Researcher: The target is a uracil-DNA glycosylase-like domain-containing protein from Bacillota, possibly just one domain of it: MLVGFDPITSKEPYVLILGSMPSITSLEKQEYYGFAHNHFWKFMANIFAMPTDTYEQKKAIIRKRHLALWDVIHSCEREGSLDSAIRKERVNDIAGFIQKHTTIRLVICNGKKSYELYQKHFQNLGVSCVYLGSTSNANRSIKENILYEQWKQTLWEALGYGNKTM

The starting binder is a nanobody: EVQLLESGGGEVQPGGSLRLSCAASGFKISKYSMSWYRQAPGKQREWVSVIGLGDWTFYAESVKGRFTISRDNAKNTLYLQMSSLRAEDTAVYYCTSFRFDEDNPDVLIEYWGQGTLVTVKP

Modelled complex:
Amino acid sequence: MLVGFDPITSKEPYVLILGSMPSITSLEKQEYYGFAHNHFWKFMANIFAMPTDTYEQKKAIIRKRHLALWDVIHSCEREGSLDSAIRKERVNDIAGFIQKHTTIRLVICNGKKSYELYQKHFQNLGVSCVYLGSTSNANRSIKENILYEQWKQTLWEALGYGNKTM
Amino acid sequence: EVQLLESGGGEVQPGGSLRLSCAASGFKISKYSMSWYRQAPGKQREWVSVIGLGDWTFYAESVKGRFTISRDNAKNTLYLQMSSLRAEDTAVYYCTSFRFDEDNPDVLIEYWGQGTLVTVKP
Repeated sequence: MLVGFDPITSKEPYVLILGSMPSITSLEKQEYYGFAHNHFWKFMANIFAMPTDTYEQKKAIIRKRHLALWDVIHSCEREGSLDSAIRKERVNDIAGFIQKHTTIRLVICNGKKSYELYQKHFQNLGVSCVYLGSTSNANRSIKENILYEQWKQTLWEALGYGNKTM
Repeated sequence: EVQLLESGGGEVQPGGSLRLSCAASGFKISKYSMSWYRQAPGKQREWVSVIGLGDWTFYAESVKGRFTISRDNAKNTLYLQMSSLRAEDTAVYYCTSFRFDEDNPDVLIEYWGQGTLVTVKP
């Protein structure tokens, strides 16, 4: 039985970012997106112009930029780290989290499994939800630089930064 | 106070090379993400490349493998080395940066240079 993490949140989150379930490496380190080849933190570093050399710096991005970070799955059985191997999942109370944090205006699902589970359990919560390609290095469906642009555009728009276009 | 000044544009034959420079003043480029954008006549401005903290680089698909972004922190200068240039690379190229306001960190402040024209002859 694998158990995921508690959320990391700013005081007034505007965007909730949801993965499916932490990788084996992330669980071992007790760090969100702890696998070095996952693109998430280097995307955050560049999108927000903030350092990510330590986990405290990574968490500071979440806390300072009106973000919240969680996963859809609370607990599951899984061999390896692949989303396709997830069985017997129990989901986190995402609805309760959104109700508690009324500033949330967008949910970003990091990858297809996260999106499918969110749609299954939490549709119609009155908050927009988008799916972005997974930041996992196992995601071979989209080139990294295109994925970076999608993450940047989505986050900057939702957070109300400027009106820059690509 | 903050100024970004591009240079190095000009006319070049297809397949040629140019190196663009962006001299920055009023801040230290080592502490911020620095980007190149371009705008072709009649088109919207598009992102070309970024160099971020830790010198991580990303490129638009259309220029990957042909363009290299770099910076010289001692000279406070950003560069774009362009090679294998094509007609579709013809544009005004802009150096940009951004920061968050120190007193209101939810406010993003963007800085843009005046641009330098690159013309790749047909």

Where does it sit?

Modeller: All structures and outcomes here are computed predictions, untested by experiment. Numbering is sequential along each chain, with no antibody scheme.

The site spans helical stretches around target Asn46 and Tyr148, plus nearby loops. In the binder's CDR2, Phe58 lies against target Lys42, Phe43, Asn46, Glu144 and Tyr148. In CDR3, Phe98 meets target Ala49 and Trp156, while Phe100 meets target Phe48, Arg65 and Tyr161. The framework joins in, with Trp47 against target Tyr148 and Glu149, and Glu61 forming a salt bridge to target Lys143.

Researcher: What does F98H do?

Modeller: It scores above the start and becomes the parent, the design that further swaps build on. Histidine gives up target Ala49 but stays against Trp156, and it hydrogen bonds to the target backbone at Asn46 and Ile47. Binder Ser33 and Trp56 also gain bonds to Asn46. This spot probably suits a ring that can donate a hydrogen bond, which phenylalanine cannot.

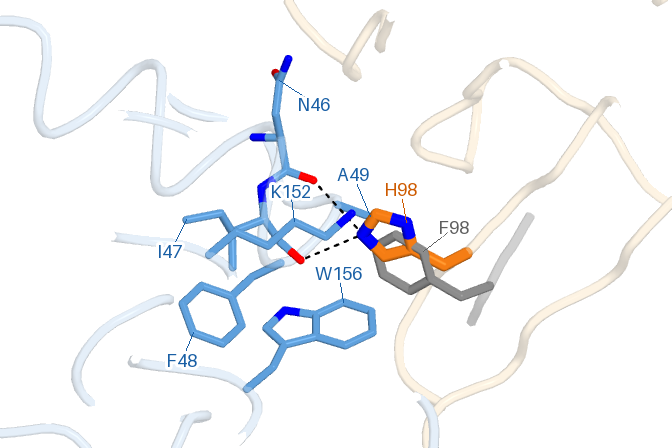
F98H is shown with the old side chain gray, the new one orange, and target residues including Asn46, Ile47 and Trp156 blue. Each close-up shows one of several predicted models, with close polar atoms joined by dashes; some don't hold up in repeat predictions, and the text doesn't count them.

Researcher: How about Y32G/F58N?

Modeller: The modelled interaction gets much weaker. In CDR1, Tyr32 only grazes target Ala49, and glycine makes no lasting contact. Binder Asn58 exchanges all of the phenylalanine's partners for target Asn145, the binder shifts, and its Trp47 leaves target Tyr148 and Glu149. Losing the ring at 58 is a plausible cause, though the glycine may contribute.

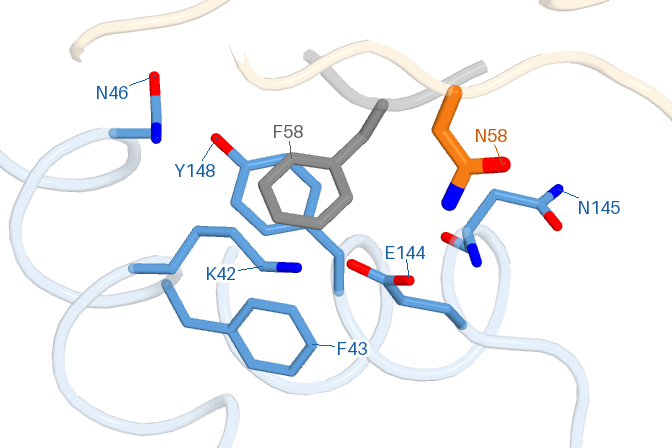
F58N is drawn with target Lys42, Phe43, Asn145 and Tyr148.

Researcher: And S33V/L53I?

Modeller: This design outperforms the parent in silico, so both swaps are carried forward with His98. In CDR1, Val33 replaces serine's hydrogen bond to the target Asn46 backbone with packing against Asn46, and still touches Ala49. In CDR2, Ile53 keeps target Ala49 but drops leucine's contacts with Met50 and Pro51. Branched nonpolar side chains may fit well around the small alanine, but neither swap can take the credit alone.

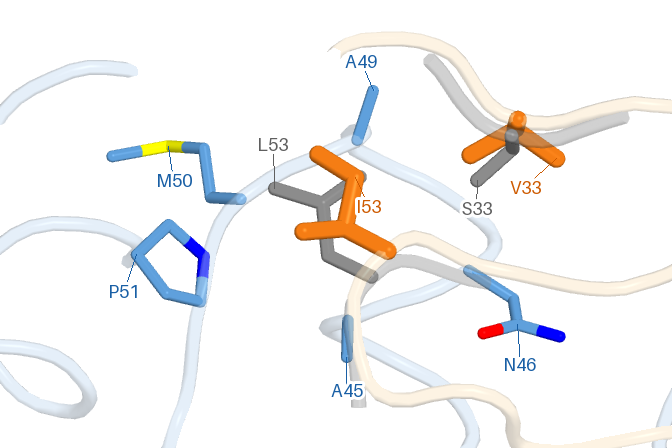
S33V and L53I appear with target Asn46, Ala49, Met50 and Pro51.

Researcher: What comes of E102D/D106L, both in CDR3?

Modeller: It scores about level with the parent, which stays. Neither acid at binder position 102 holds a target contact. Leu106 loses aspartate's hydrogen bond to target His66 and rests against His66 and Tyr14, while binder His98 loses its bond to target Asn46. Added packing may offset the lost bonds.

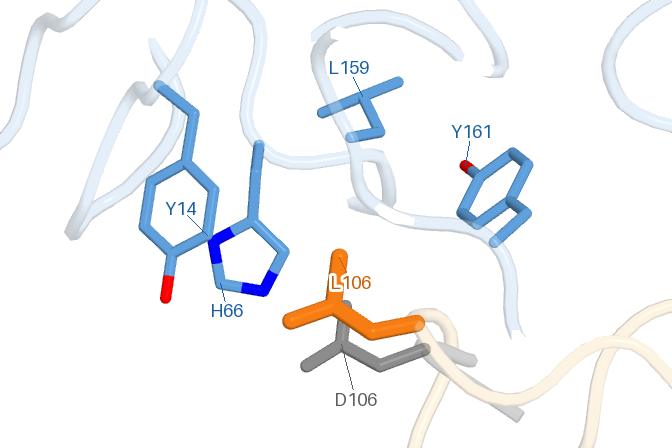
D106L is shown with target Tyr14, His66, Leu159 and Tyr161.

Researcher: What happens with V33Q?

Modeller: The predicted effect is strongly negative. Valine fits against target Asn46 and Ala49, whereas with glutamine the binder cannot be placed reliably, leaving no new contacts to interpret. A longer polar side chain may be hard to accommodate there.

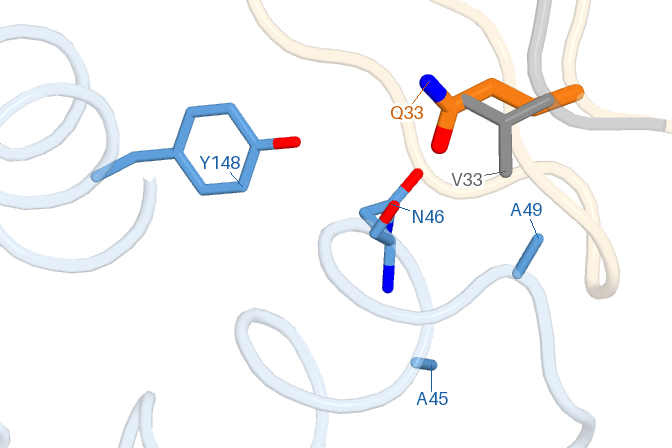
V33Q appears with target Ala45, Asn46, Ala49 and Tyr148.

Researcher: How does E110L fare?

Modeller: It scores below the parent. There, Glu110 of CDR3 just brushes target Thr165, and leucine makes only glancing contact with Trp156 and the target's C-terminal tail. Binder Tyr37 gains a hydrogen bond to target Glu149, but binder Val50 loses target Tyr148, and binder Trp56 loses target Lys42 and Asn46. The cost may lie in those CDR2 changes.

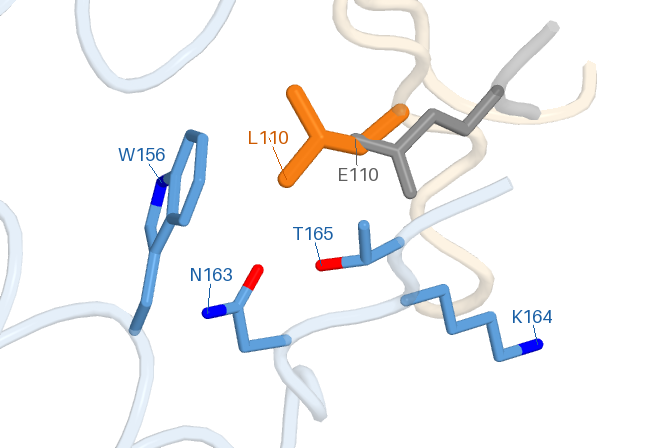
E110L is drawn with target Trp156, Asn163, Lys164 and Thr165.

Researcher: What about F58L?

Modeller: It underperforms the parent in silico by a wide margin. Of the phenylalanine's target partners, leucine retains only Lys42, losing Phe43, Asn46, Glu144 and Tyr148. Binder Val50 also comes away from Tyr148. Being hydrophobic seems insufficient: the position probably needs a broad ring to span both helices, which also fits the design containing Asn58.

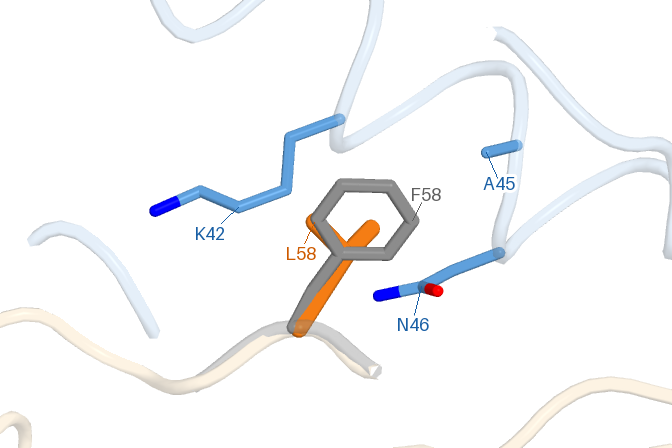
F58L is shown with target Lys42, Ala45 and Asn46, with the old binder laid onto the new pose.

Researcher: And V33D?

Modeller: The design scores far below the parent. Valine's packing against target Asn46 and Ala49 gives way to a complex too uncertain to read. Aspartate is close to valine in size, so burying a charge beside the target's backbone carbonyls is a likely problem. Together with glutamine, it suggests a preference for a small, uncharged side chain.

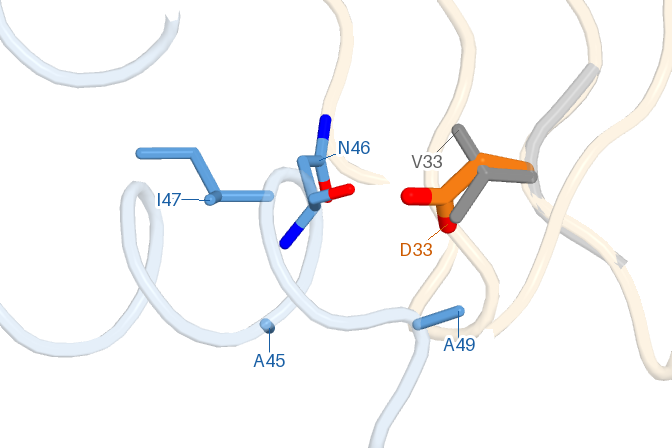
V33D is laid onto the earlier design's pose, with target Ala45, Asn46, Ile47 and Ala49.

Researcher: What does E102D do by itself?

Modeller: The modelled interaction is essentially unchanged, and the swap is not kept. Neither glutamate nor aspartate engages the target consistently, so shortening this side chain presumably matters little.

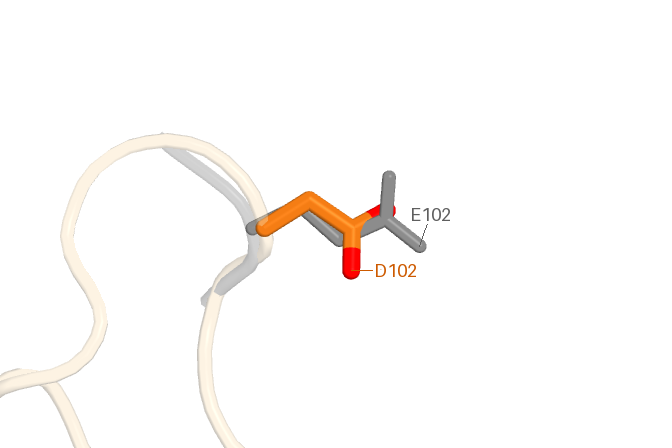
E102D is shown with no target residue near enough to draw.

Researcher: How does E110Y compare?

Modeller: Its predicted effect is large and negative. Where glutamate only skims target Thr165, tyrosine lies against target Trp156 and Asn163, and its backbone hydrogen bonds to that of Lys164. Binder His98 loses its bond to target Asn46, but that also happens in the neutral E102D/D106L design. The contacts do not explain a drop this size.

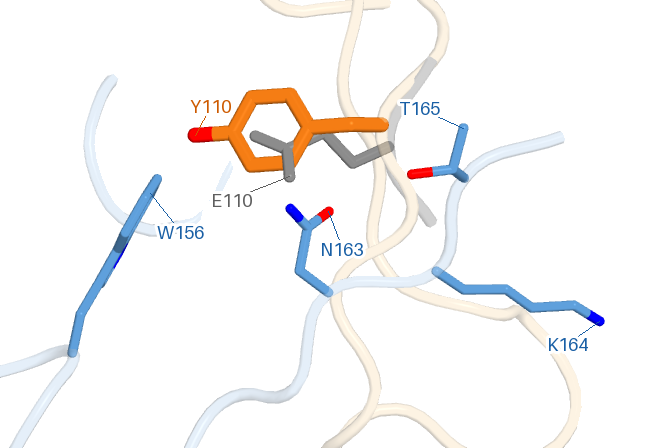
E110Y appears with target Trp156, Asn163, Lys164 and Thr165.

Researcher: And D106L alone?

Modeller: It performs on a par with the parent in silico, so Asp106 stays. Leucine trades the hydrogen bond to target His66 for packing among Tyr14, His66, Leu159 and Tyr161. Meanwhile binder Leu108 loses target Tyr161, and binder His98 loses its bond to target Asn46. The gains and losses appear to cancel.

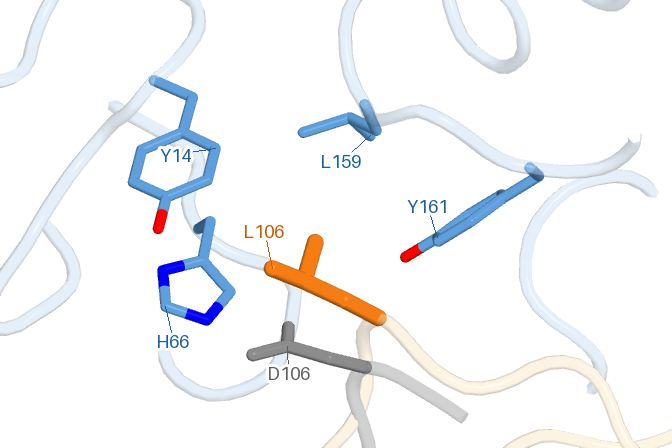
D106L is drawn alongside target Tyr14, His66, Leu159 and Tyr161.

Researcher: What is the result of H98A/L108M?

Modeller: The modelled interaction gets far weaker. In the parent, both CDR3 residues lean on target Trp156, with His98 also bonding to the target Asn46 backbone and Leu108 reaching target Tyr161. The variant has no dependable placement. Alanine removes both ring and donor, which could account for that, but methionine's share cannot be separated.

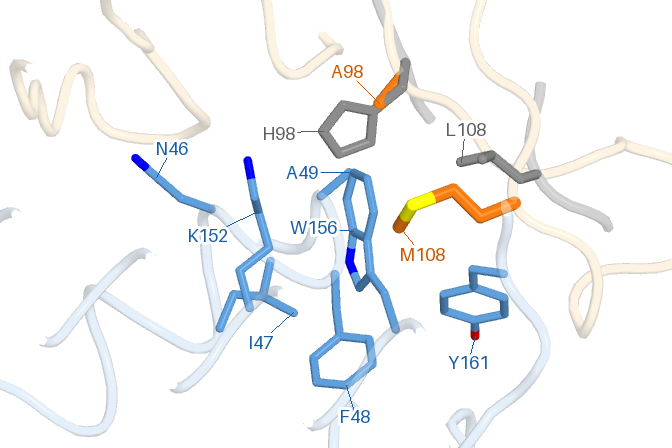
H98A and L108M are shown with target Asn46, Ile47, Trp156 and Tyr161.

Researcher: How about R99Y/L108I?

Modeller: That pair scores far below the parent. Binder Arg99 has a faint contact with target Ala49, and tyrosine finds no stable partner. Ile108 keeps leucine's contacts with target Trp156 and Tyr161. The bond from binder His98 to target Asn46 disappears again, but these modest changes leave the result unexplained.

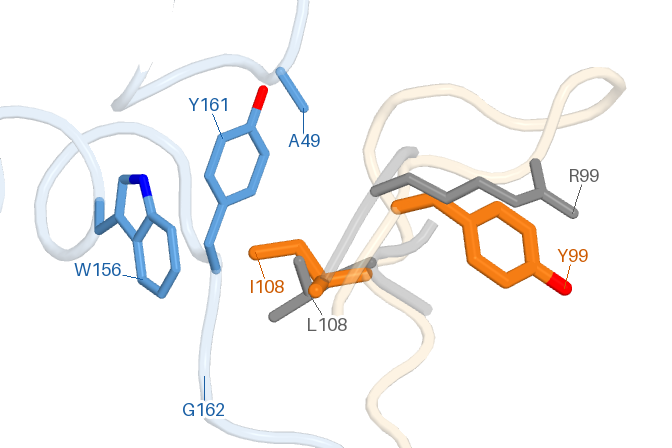
R99Y and L108I appear with target Ala49, Trp156, Tyr161 and Gly162.

Researcher: What does H98Y give?

Modeller: The modelled interaction gets stronger, and this design becomes the parent. Tyrosine keeps histidine's hydrogen bond to the target Asn46 backbone and its contact with Trp156, and adds Ala49, although binder Leu108 loses target Tyr161. It seems to combine phenylalanine's packing with histidine's ability to donate a hydrogen bond.

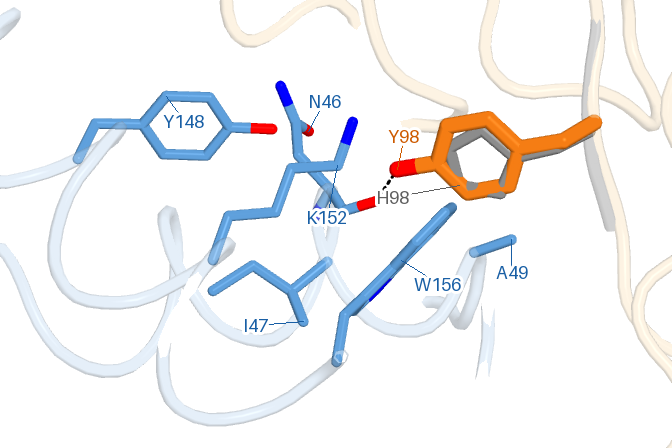
H98Y is drawn with target Asn46, Ala49, Tyr148 and Trp156.

Researcher: And Y98W?

Modeller: The predicted effect is negative, so Tyr98 stays. Tryptophan still meets target Trp156 but loses both Ala49 and the bond to Asn46. It has a donor of its own, but the bulkier ring probably cannot aim it at that backbone.

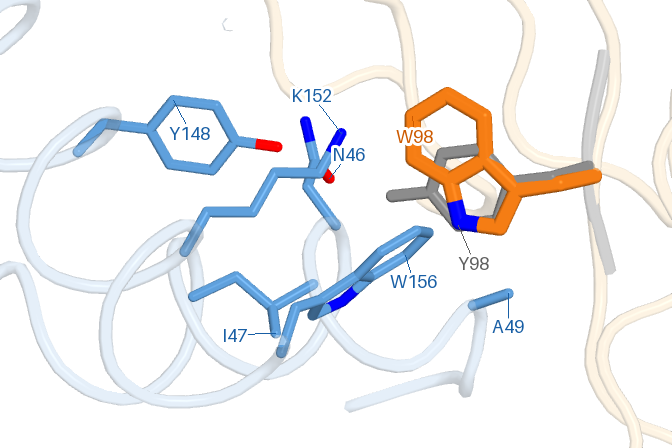
Y98W is shown with target Asn46, Ala49, Tyr148 and Trp156.

Researcher: Which design is best overall?

Modeller: The one carrying S33V/L53I/F98Y relative to the start. It scores far above the starting nanobody, and its interface is predicted with confidence. Its sequence is: EVQLLESGGGEVQPGGSLRLSCAASGFKISKYVMSWYRQAPGKQREWVSVIGIGDWTFYAESVKGRFTISRDNAKNTLYLQMSSLRAEDTAVYYCTSYRFDEDNPDVLIEYWGQGTLVTVKP

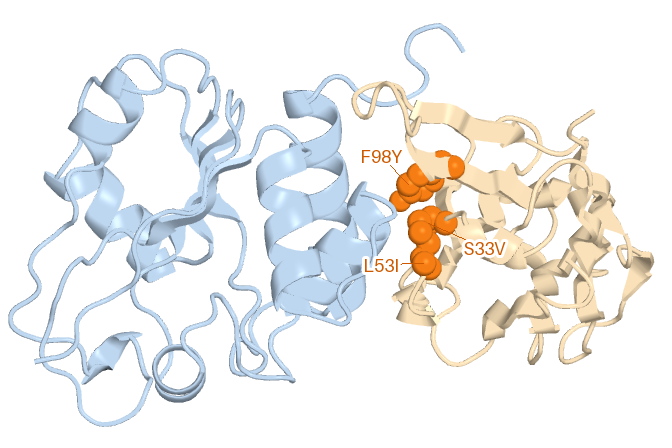
The whole final complex shows the target in pale blue and the binder in pale orange, with the side chains changed by S33V/L53I/F98Y as orange spheres.

Researcher: So what does this target want from a binder?

Modeller: The predictions favor aromatic side chains at binder positions 58 and 98. Phe58 spans target Lys42, Phe43, Glu144 and Tyr148, and leucine is a poor substitute. Position 98 does best with a ring that touches target Trp156 while hydrogen bonding to the Asn46 backbone. Tyrosine leads, also reaching target Ala49, and histidine outperforms phenylalanine in silico. Around Ala49, the favored binder pair is the branched, nonpolar Val33 and Ile53.

Binder Trp47, Val50, Trp56, Glu61 and Phe100 supply much of the remaining modelled interface, though no swap tests them. Position 102 accepts either acid, and 106 accepts aspartate or leucine.

The predictions argue against glutamine or aspartate at 33, losing the ring at 58, tryptophan at 98, and leucine or tyrosine in place of Glu110, even where contacts are added. They also disfavor H98A/L108M and R99Y/L108I as pairs, so they support keeping Arg99 and Leu108 alongside Tyr98.